The target is a DUF1492 domain-containing protein from Eubacteriales.

Target sequence: MDIKEYLNQIQRYEKVINNKLEEIEHLKLLATSISASAYGIERVQTSGSQDKIGDTIAKLVDAQRELADNVVELMDKKQKLIDVIESVKNPQYYDFLYKRYIEGKKLTVIADEMEYSEEYIKQFHGRAVNYVKEMLNFKS

Starting nanobody, numbered sequentially along the chain: DVQLVESGGGLVQPGGSLRLSCAASESISGIKIMAWYRQGPGEQRELVAVIVGESITIYADSVKGRFTISRDNAKNMVYLLMSNLRPEDTAVYYCNRPNVNPWGQGTQVTVSS

Predicted starting complex, target first:
């Protein structure tokens, strides 16, 4: 198990969700454009226009279903990661891990909030990650 | 840090309706996922409803068909319309972004005759 992949899973799912939202918006716009075009040639309808509308709606339904599945999985993954971080006894490691991996803040923002230098936060990041890696190995 | 304040809870009879509100301290137009959670007495907090973007909604099976989540980005508000309320809907309700702690105070909903 790669500890950084485990800790970054929230951000990964957020990216997947954002990409799926963009796909859904594109498909909605395409469906509107295809419908307008088909309406404009009402007397001579072609199977191509109906096939394109049907294909686009099918893709839209599939994308919405995939989005819902991804969001449900994100919520489950987030709760499990929160439970792990809540078990951290060191207050500074807890604060950092929550800001970094649950709230998704950049290291520079966290350094400012915790009143650490940018050089120190990089070293602190490594120690906090190693702490969780060891904690999970002992618990599992 | 976005602060979220829940309101609109209260005591209601079974079969009744309530509309919960969630006021954000900052613009939520760039926030893609907003959710309602609830926590009953002695229970863990559970997901109730999610709104993704402006109109994609996901509901827990226990509330599907009875609850409606919506958002108004111009007013920085998220809503939960609850209908046909049951005693098991009794809980403190929380609004949040899925990636953000701390939780707000919540708003109490009590369904009792």
């Amino acid at each position: 198990m790669d500890i950084k992949e485990y800790l970054n899973q929230i951000q990964r799912y957020e990216k997947v969700i954002n990409n799926k939202l963009e796909e859904i918006e594109h498909l909605k716009l395409l469906a509107t454009s295809i419908s307008a075009s088909a309406y404009g040639i009402e007397r001579v309808q072609t199977s191509g226009s109906q096939d394109k509308i049907g294909d686009t709606i099918a893709k839209l339904v599939d994308a919405q279903r995939e989005l819902a599945d991804n969001v449900v999985e994100l919520m489950d993954k987030k709760q499990k990661l929160i439970d792990v971080i809540e078990s951290v006894k060191n207050p500074q490691y807890y604060d950092f891990l929550y800001k970094r991996y649950i709230e998704g803040k950049k290291l520079t923002v966290i350094a400012d909030e915790m009143e650490y230098s940018e050089e120190y936060i990089k070293q602190f990041h490594g120690r906090a990650v190693n702490y969780v890696k060891e904690m999970l190995n002992f618990k599992s | 840090d976005v602060q979220l304040v829940e309101s609109g809870g209260g005591l209601v009879q079974p079969g009744g309706s309530l509309r919960l509100s969630c006021a954000a301290s900052e613009s939520i137009s760039g926030i893609k996922i907003m959710a309602w959670y609830r926590q009953g007495p002695g229970e863990q907090r559970e997901l109730v409803a999610v709104i993704v973007g402006e109109s994609i909604t996901i509901y827990a099976d226990s509330v599907k068909g009875r609850f409606t989540i919506s958002r108004d980005n111009a007013k920085n508000m998220v809503y939960l319309l609850m209908s046909n309320l049951r005693p098991e809907d009794t809980a403190v309700y929380y609004c949040n972004r899925p990636n953000v702690n701390p939780w707000g105070q919540g708003t109490q909903v009590t369904v009792s005759s």

All structures and mutational effects described here come from computational prediction, and none has been measured.

Next to the starting design, our first parent, the K32H variant is predicted to bind about equally well. Lys32 in the binder's CDR1 lies against target Asn18 and Leu21, and histidine keeps only the leucine contact. The Asn18 contact therefore seems dispensable, but with nothing gained, Lys32 stays.

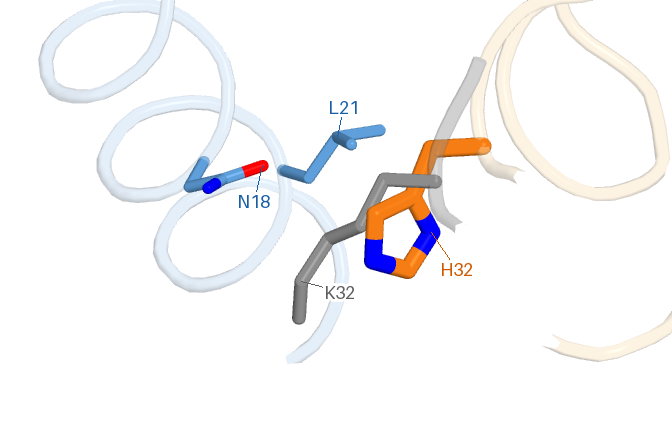
K32H beside target Asn18 and Leu21, with the old side chain gray, the new one orange and the target's residues blue. Here and below, any dashes link polar atoms that lie close in one sampled model; the discussion ignores those that don't recur across predictions.

For the V52W/S55E/I58V variant, predicted affinity declines sharply. In the parent's CDR2, Val52 meets target Leu21 and Leu67, Ser55 grazes target Lys28, and Ile58 covers target Ala68 and Val71. The variant has no reliable docking geometry. Tryptophan may crowd one hydrophobic contact while valine shrinks another, but the three effects cannot be separated.

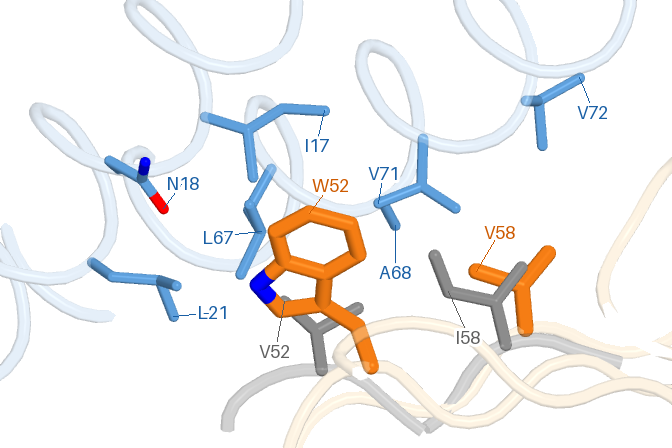
V52W and I58V near target Leu21, Leu67, Ala68 and Val71.

V100F on the binder decreases modelled affinity relative to the parent. Val100 in CDR3 only brushes target Lys78 and Tyr98, and with phenylalanine the binder's placement becomes uncertain. There may be too little room here for an aromatic ring.

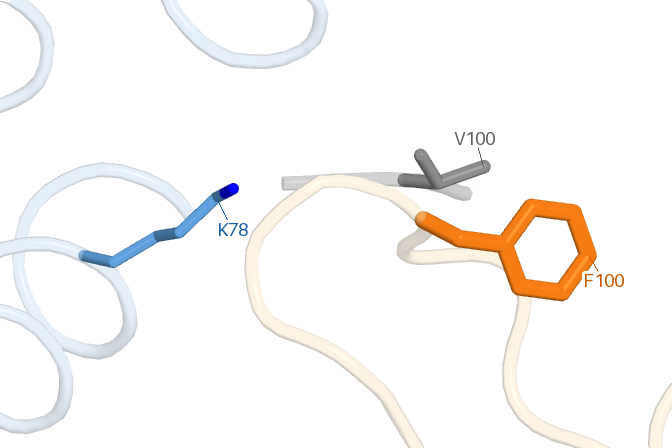
V100F beside target Lys78.

With V50Q, G53D and N101L, the binder is expected to hold the target less tightly. The parent's Val50 contacts target Val71 and Met75, its Gly53 has no consistent partner, and its Asn101 leans on target Tyr98. No dependable complex emerges. A polar glutamine on a hydrophobic patch is one plausible cost, though either other mutation could contribute.

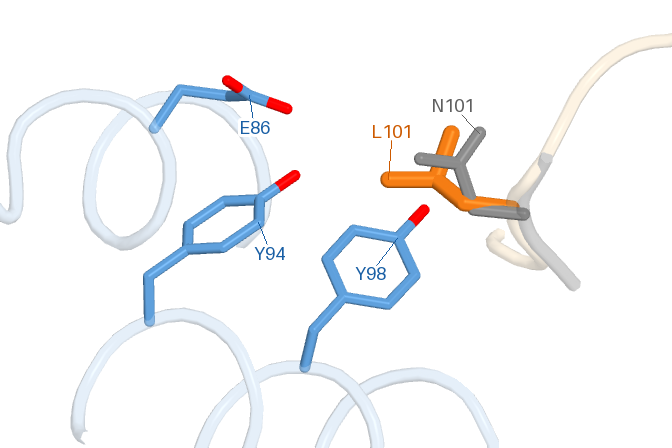
N101L, laid onto the parent's pose, near target Glu86, Tyr94 and Tyr98.

The V50E/I56L/P98K variant's predicted binding falls far short of the parent's. Besides altering Val50, it replaces binder Ile56, which sits against target Gln64 and Leu67, and binder Pro98, which touches target Met75 and hydrogen-bonds through its backbone to target Lys78. The new arrangement is unresolved, but burying charges near that methionine would probably be expensive.

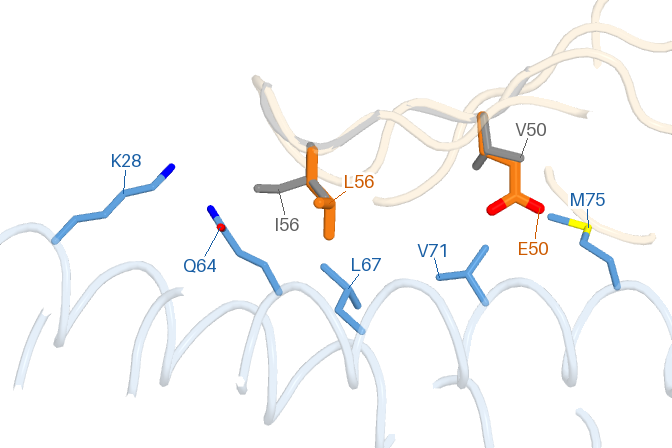
I56L and V50E, laid onto the parent's pose, near target Gln64, Leu67, Val71 and Met75.

Compared with the parent, the K32P/I56A/N99D variant is predicted to bind far worse. All three binder loops change at contact positions, including Asn99, which hydrogen-bonds to target Glu14, and the design cannot be placed with confidence. Proline may distort CDR1, alanine offers less packing surface, and aspartate could repel the glutamate.

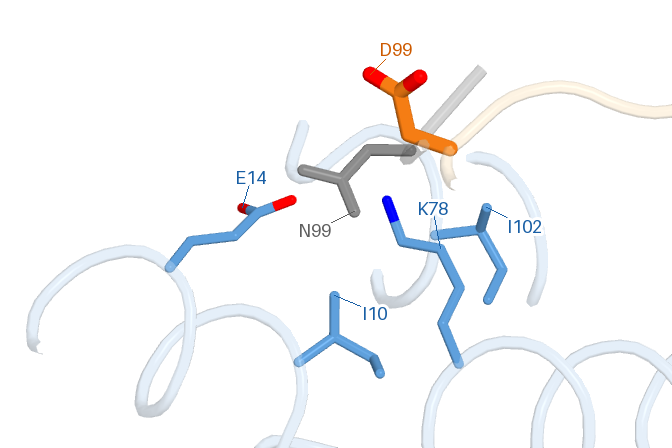
N99D with target Ile10, Glu14, Lys78 and Ile102.

For the I33T/V52I/P98A variant, computed affinity declines. The parent's Ile33 in CDR1 rests on target Ile17, its Val52 on target Leu21 and Leu67, and its Pro98 on target Met75. The variant's contacts are uncertain. Threonine and alanine both give up nonpolar surface, but no single mutation can be blamed.

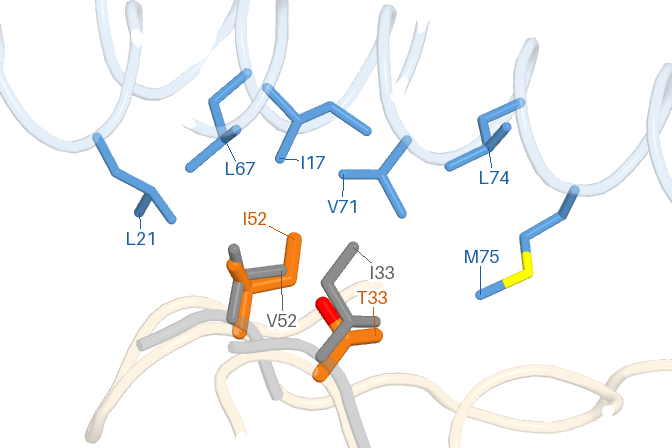
V52I and I33T near target Ile17, Leu21, Leu67 and Val71.

S55Q on the binder leaves predicted affinity roughly matched to the parent's. Where serine only just reaches target Lys28, the longer glutamine hydrogen-bonds to it. Such a bond may do little more than replace bonds to water, and Ser55 stays.

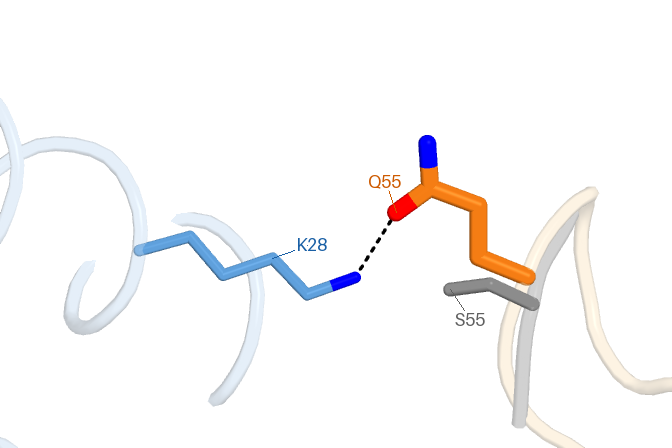
S55Q beside target Lys28.

With K32P alone, the binder is modelled as binding less tightly. The lysine's contacts with target Asn18 and Leu21 give way to an ill-defined complex. Since histidine is tolerated here, the likely problem is proline's restricted backbone or its short reach toward Leu21.

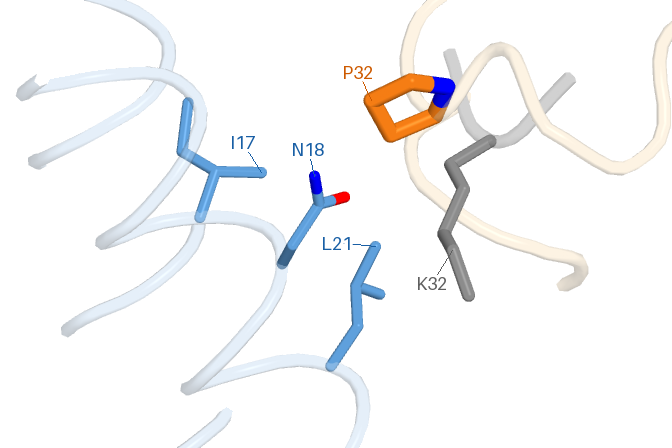
K32P near target Ile17, Asn18 and Leu21.

The G53F variant's predicted binding is weaker than the parent's. Binder Gly53 in CDR2 has no stable contact to lose, and the phenylalanine design does not settle into a reliable position, so contacts leave this result unexplained.

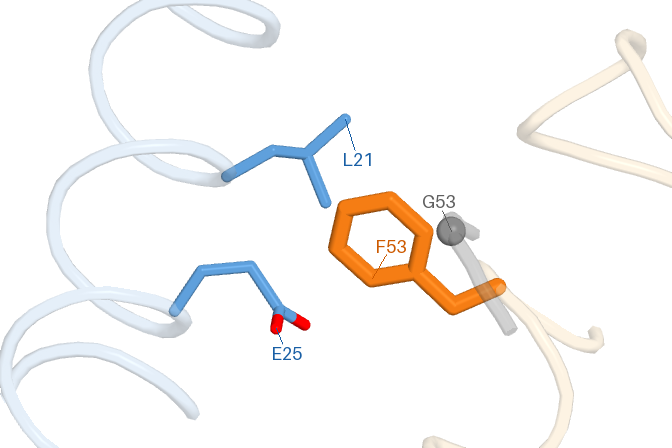
G53F near target Leu21 and Glu25.

Next to the parent, the S55I/N99G/N101M variant is predicted to bind better. Binder Ile55 trades serine's marginal contact with target Lys28 for packing against target Ile24 and Gln64, and neighbouring binder Ile56 picks up target Ala68. In CDR3, Gly99 gives up the hydrogen bond to target Glu14 and makes a backbone one to target Tyr98, while binder Met101 lies against that tyrosine as asparagine does in the parent. Both the added nonpolar surface and the new bond could help, though their shares are unknown. All three mutations carry forward in the new parent.

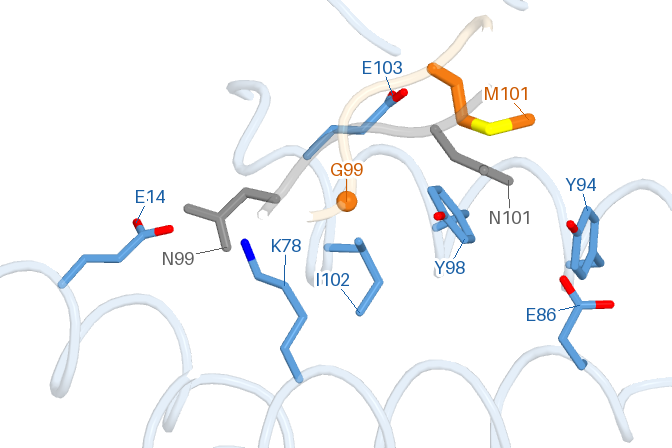
N99G and N101M near target Glu14, Tyr94 and Tyr98.

For the I33L/I58Y/G99R variant, modelled affinity declines. The binder docks differently, with Leu33 meeting target Leu21 and Met75 where isoleucine only skims target Ile17 and Leu74. The parent's Ile58 spans target Ala68, Val71 and Val72, but tyrosine keeps just Val72. Binder Arg99 loses the backbone bond to target Tyr98 and hardly reaches target Glu14 and Lys78. The new contacts apparently fail to repay these losses.

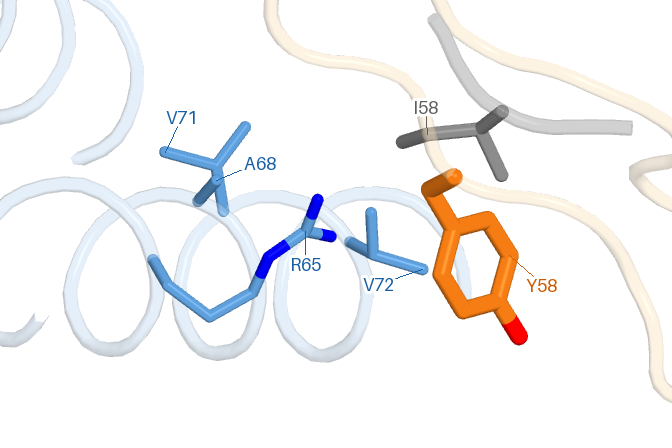
I58Y near target Ala68, Val71 and Val72.

I56W on the binder greatly decreases predicted affinity relative to the parent. Isoleucine fits against target Leu67 and Ala68, whereas tryptophan yields no trustworthy complex. The indole is probably too large to sit this close to the helix.

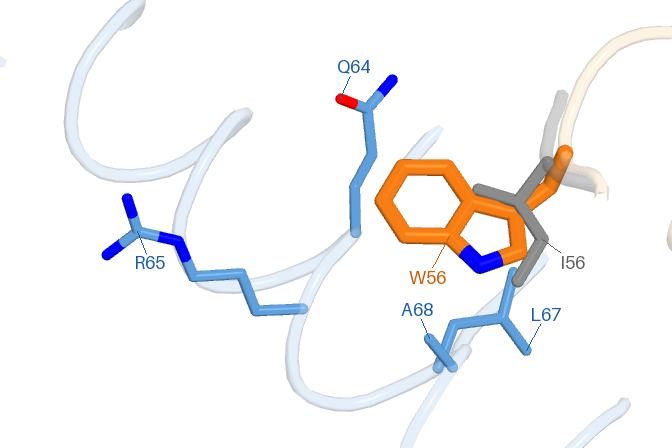
I56W, laid onto the parent's pose, near target Gln64, Leu67 and Ala68.

With V100P, the binder is expected to bind much less tightly. Its Val100 makes no persistent contact in this parent, yet proline leaves the docking uncertain. The cost may be indirect, with a constrained backbone disturbing the CDR3 neighbours that do touch the target.

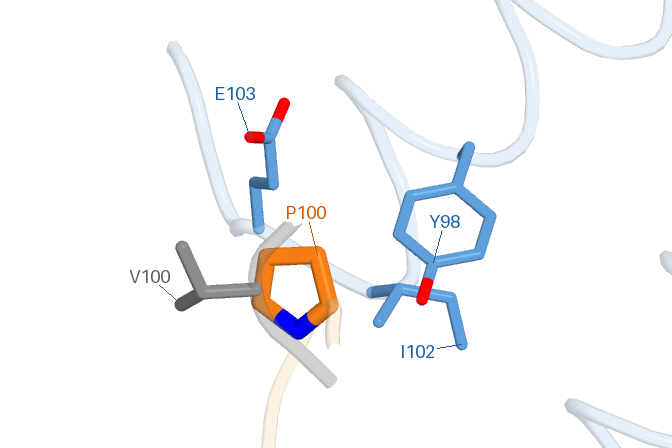
V100P near target Tyr98, Ile102 and Glu103.

The G53R variant's predicted binding far outperforms the parent's. Arginine reaches target Leu21 from a previously idle position, although binder Val52 loses its contact with target Leu67. Since phenylalanine is unfavourable here in the earlier parent, bulk alone seems insufficient. A flexible chain may lay its methylenes on the leucine while keeping its charge in water. Arg53 joins the parent.

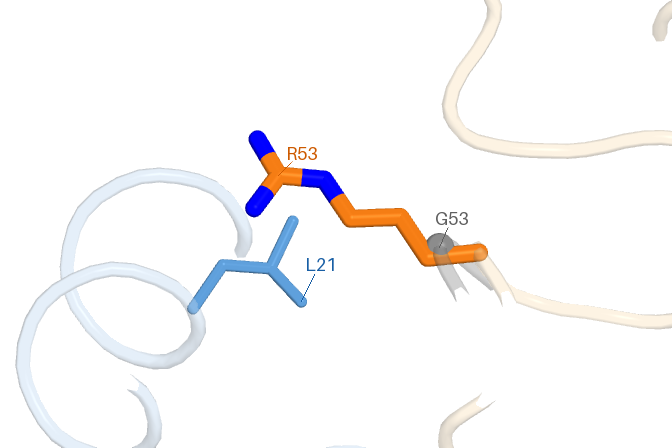
G53R beside target Leu21.

Next to this parent, the I56T variant is computed to bind far worse. Isoleucine covers target Gln64, Leu67 and Ala68, while the smaller, polar threonine keeps only Leu67. Binder Ile33, Val50 and Val52 gain contacts with target Val71, Met75 and Leu67 respectively, without making up the loss. Together with the tryptophan result, this suggests that position 56 needs a medium-sized hydrophobic side chain.

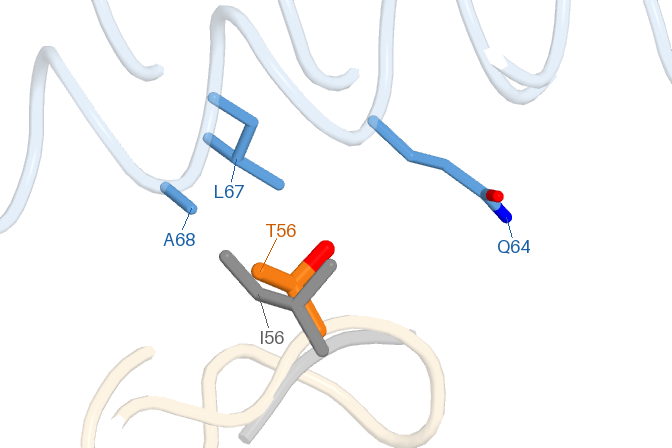
I56T against target Gln64, Leu67 and Ala68.

For the V100G variant, predicted affinity improves. Valine has no steady partner and glycine only grazes target Tyr98, but elsewhere binder Ile33 gains a contact with target Val71. With phenylalanine and proline both unfavourable here, a reasonable inference is that a small, flexible residue lets CDR3 settle. Gly100 is kept.

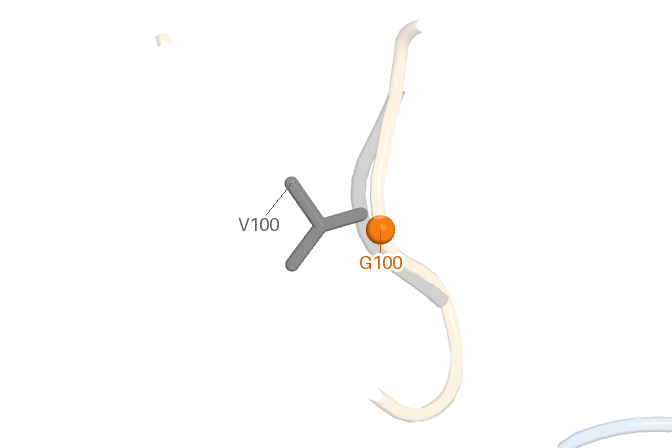
V100G, with no target residue close enough to be drawn.

This last design is the best overall. It carries G53R, S55I, N99G, V100G and N101M, has a confidently modelled interface, and is predicted to bind far better than the start.

Final sequence: DVQLVESGGGLVQPGGSLRLSCAASESISGIKIMAWYRQGPGEQRELVAVIVREIITIYADSVKGRFTISRDNAKNMVYLLMSNLRPEDTAVYYCNRPGGMPWGQGTQVTVSS

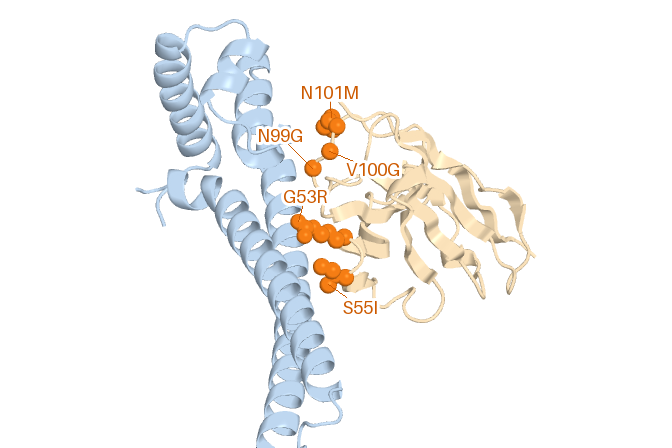
The final complex, with the target pale blue, the binder pale orange and the side chains that differ from the start as orange spheres.

Against this target, the predictions favor aliphatic side chains along the helix from Gln64 to Met75. Binder Ile56, on target Gln64, Leu67 and Ala68, is the clearest case. Binder Ile58 continues the patch over target Ala68, Val71 and Val72, with binder Ile33 and Val52 on Val71 and framework Leu47 on Met75, though none of these is tested alone. On the neighbouring helical surface, they favor long, flexible side chains at target Leu21, supplied by binder Arg53 and Lys32, with histidine an acceptable substitute at 32. Binder Ile55 bridges target Ile24 and Gln64.

In CDR3, the favored arrangement keeps Pro98 against target Met75 and Lys78, places glycine at 100, and engages target Tyr98 through the Gly99 backbone and the Met101 side chain. Those last two and Ile55 are supported only as a group. The predictions disfavor tryptophan or threonine at binder position 56, proline at 32 or 100, and phenylalanine at 53 or 100. Less certainly, since the mutations come in combination, they also argue against polar or charged side chains facing target Val71 and Met75.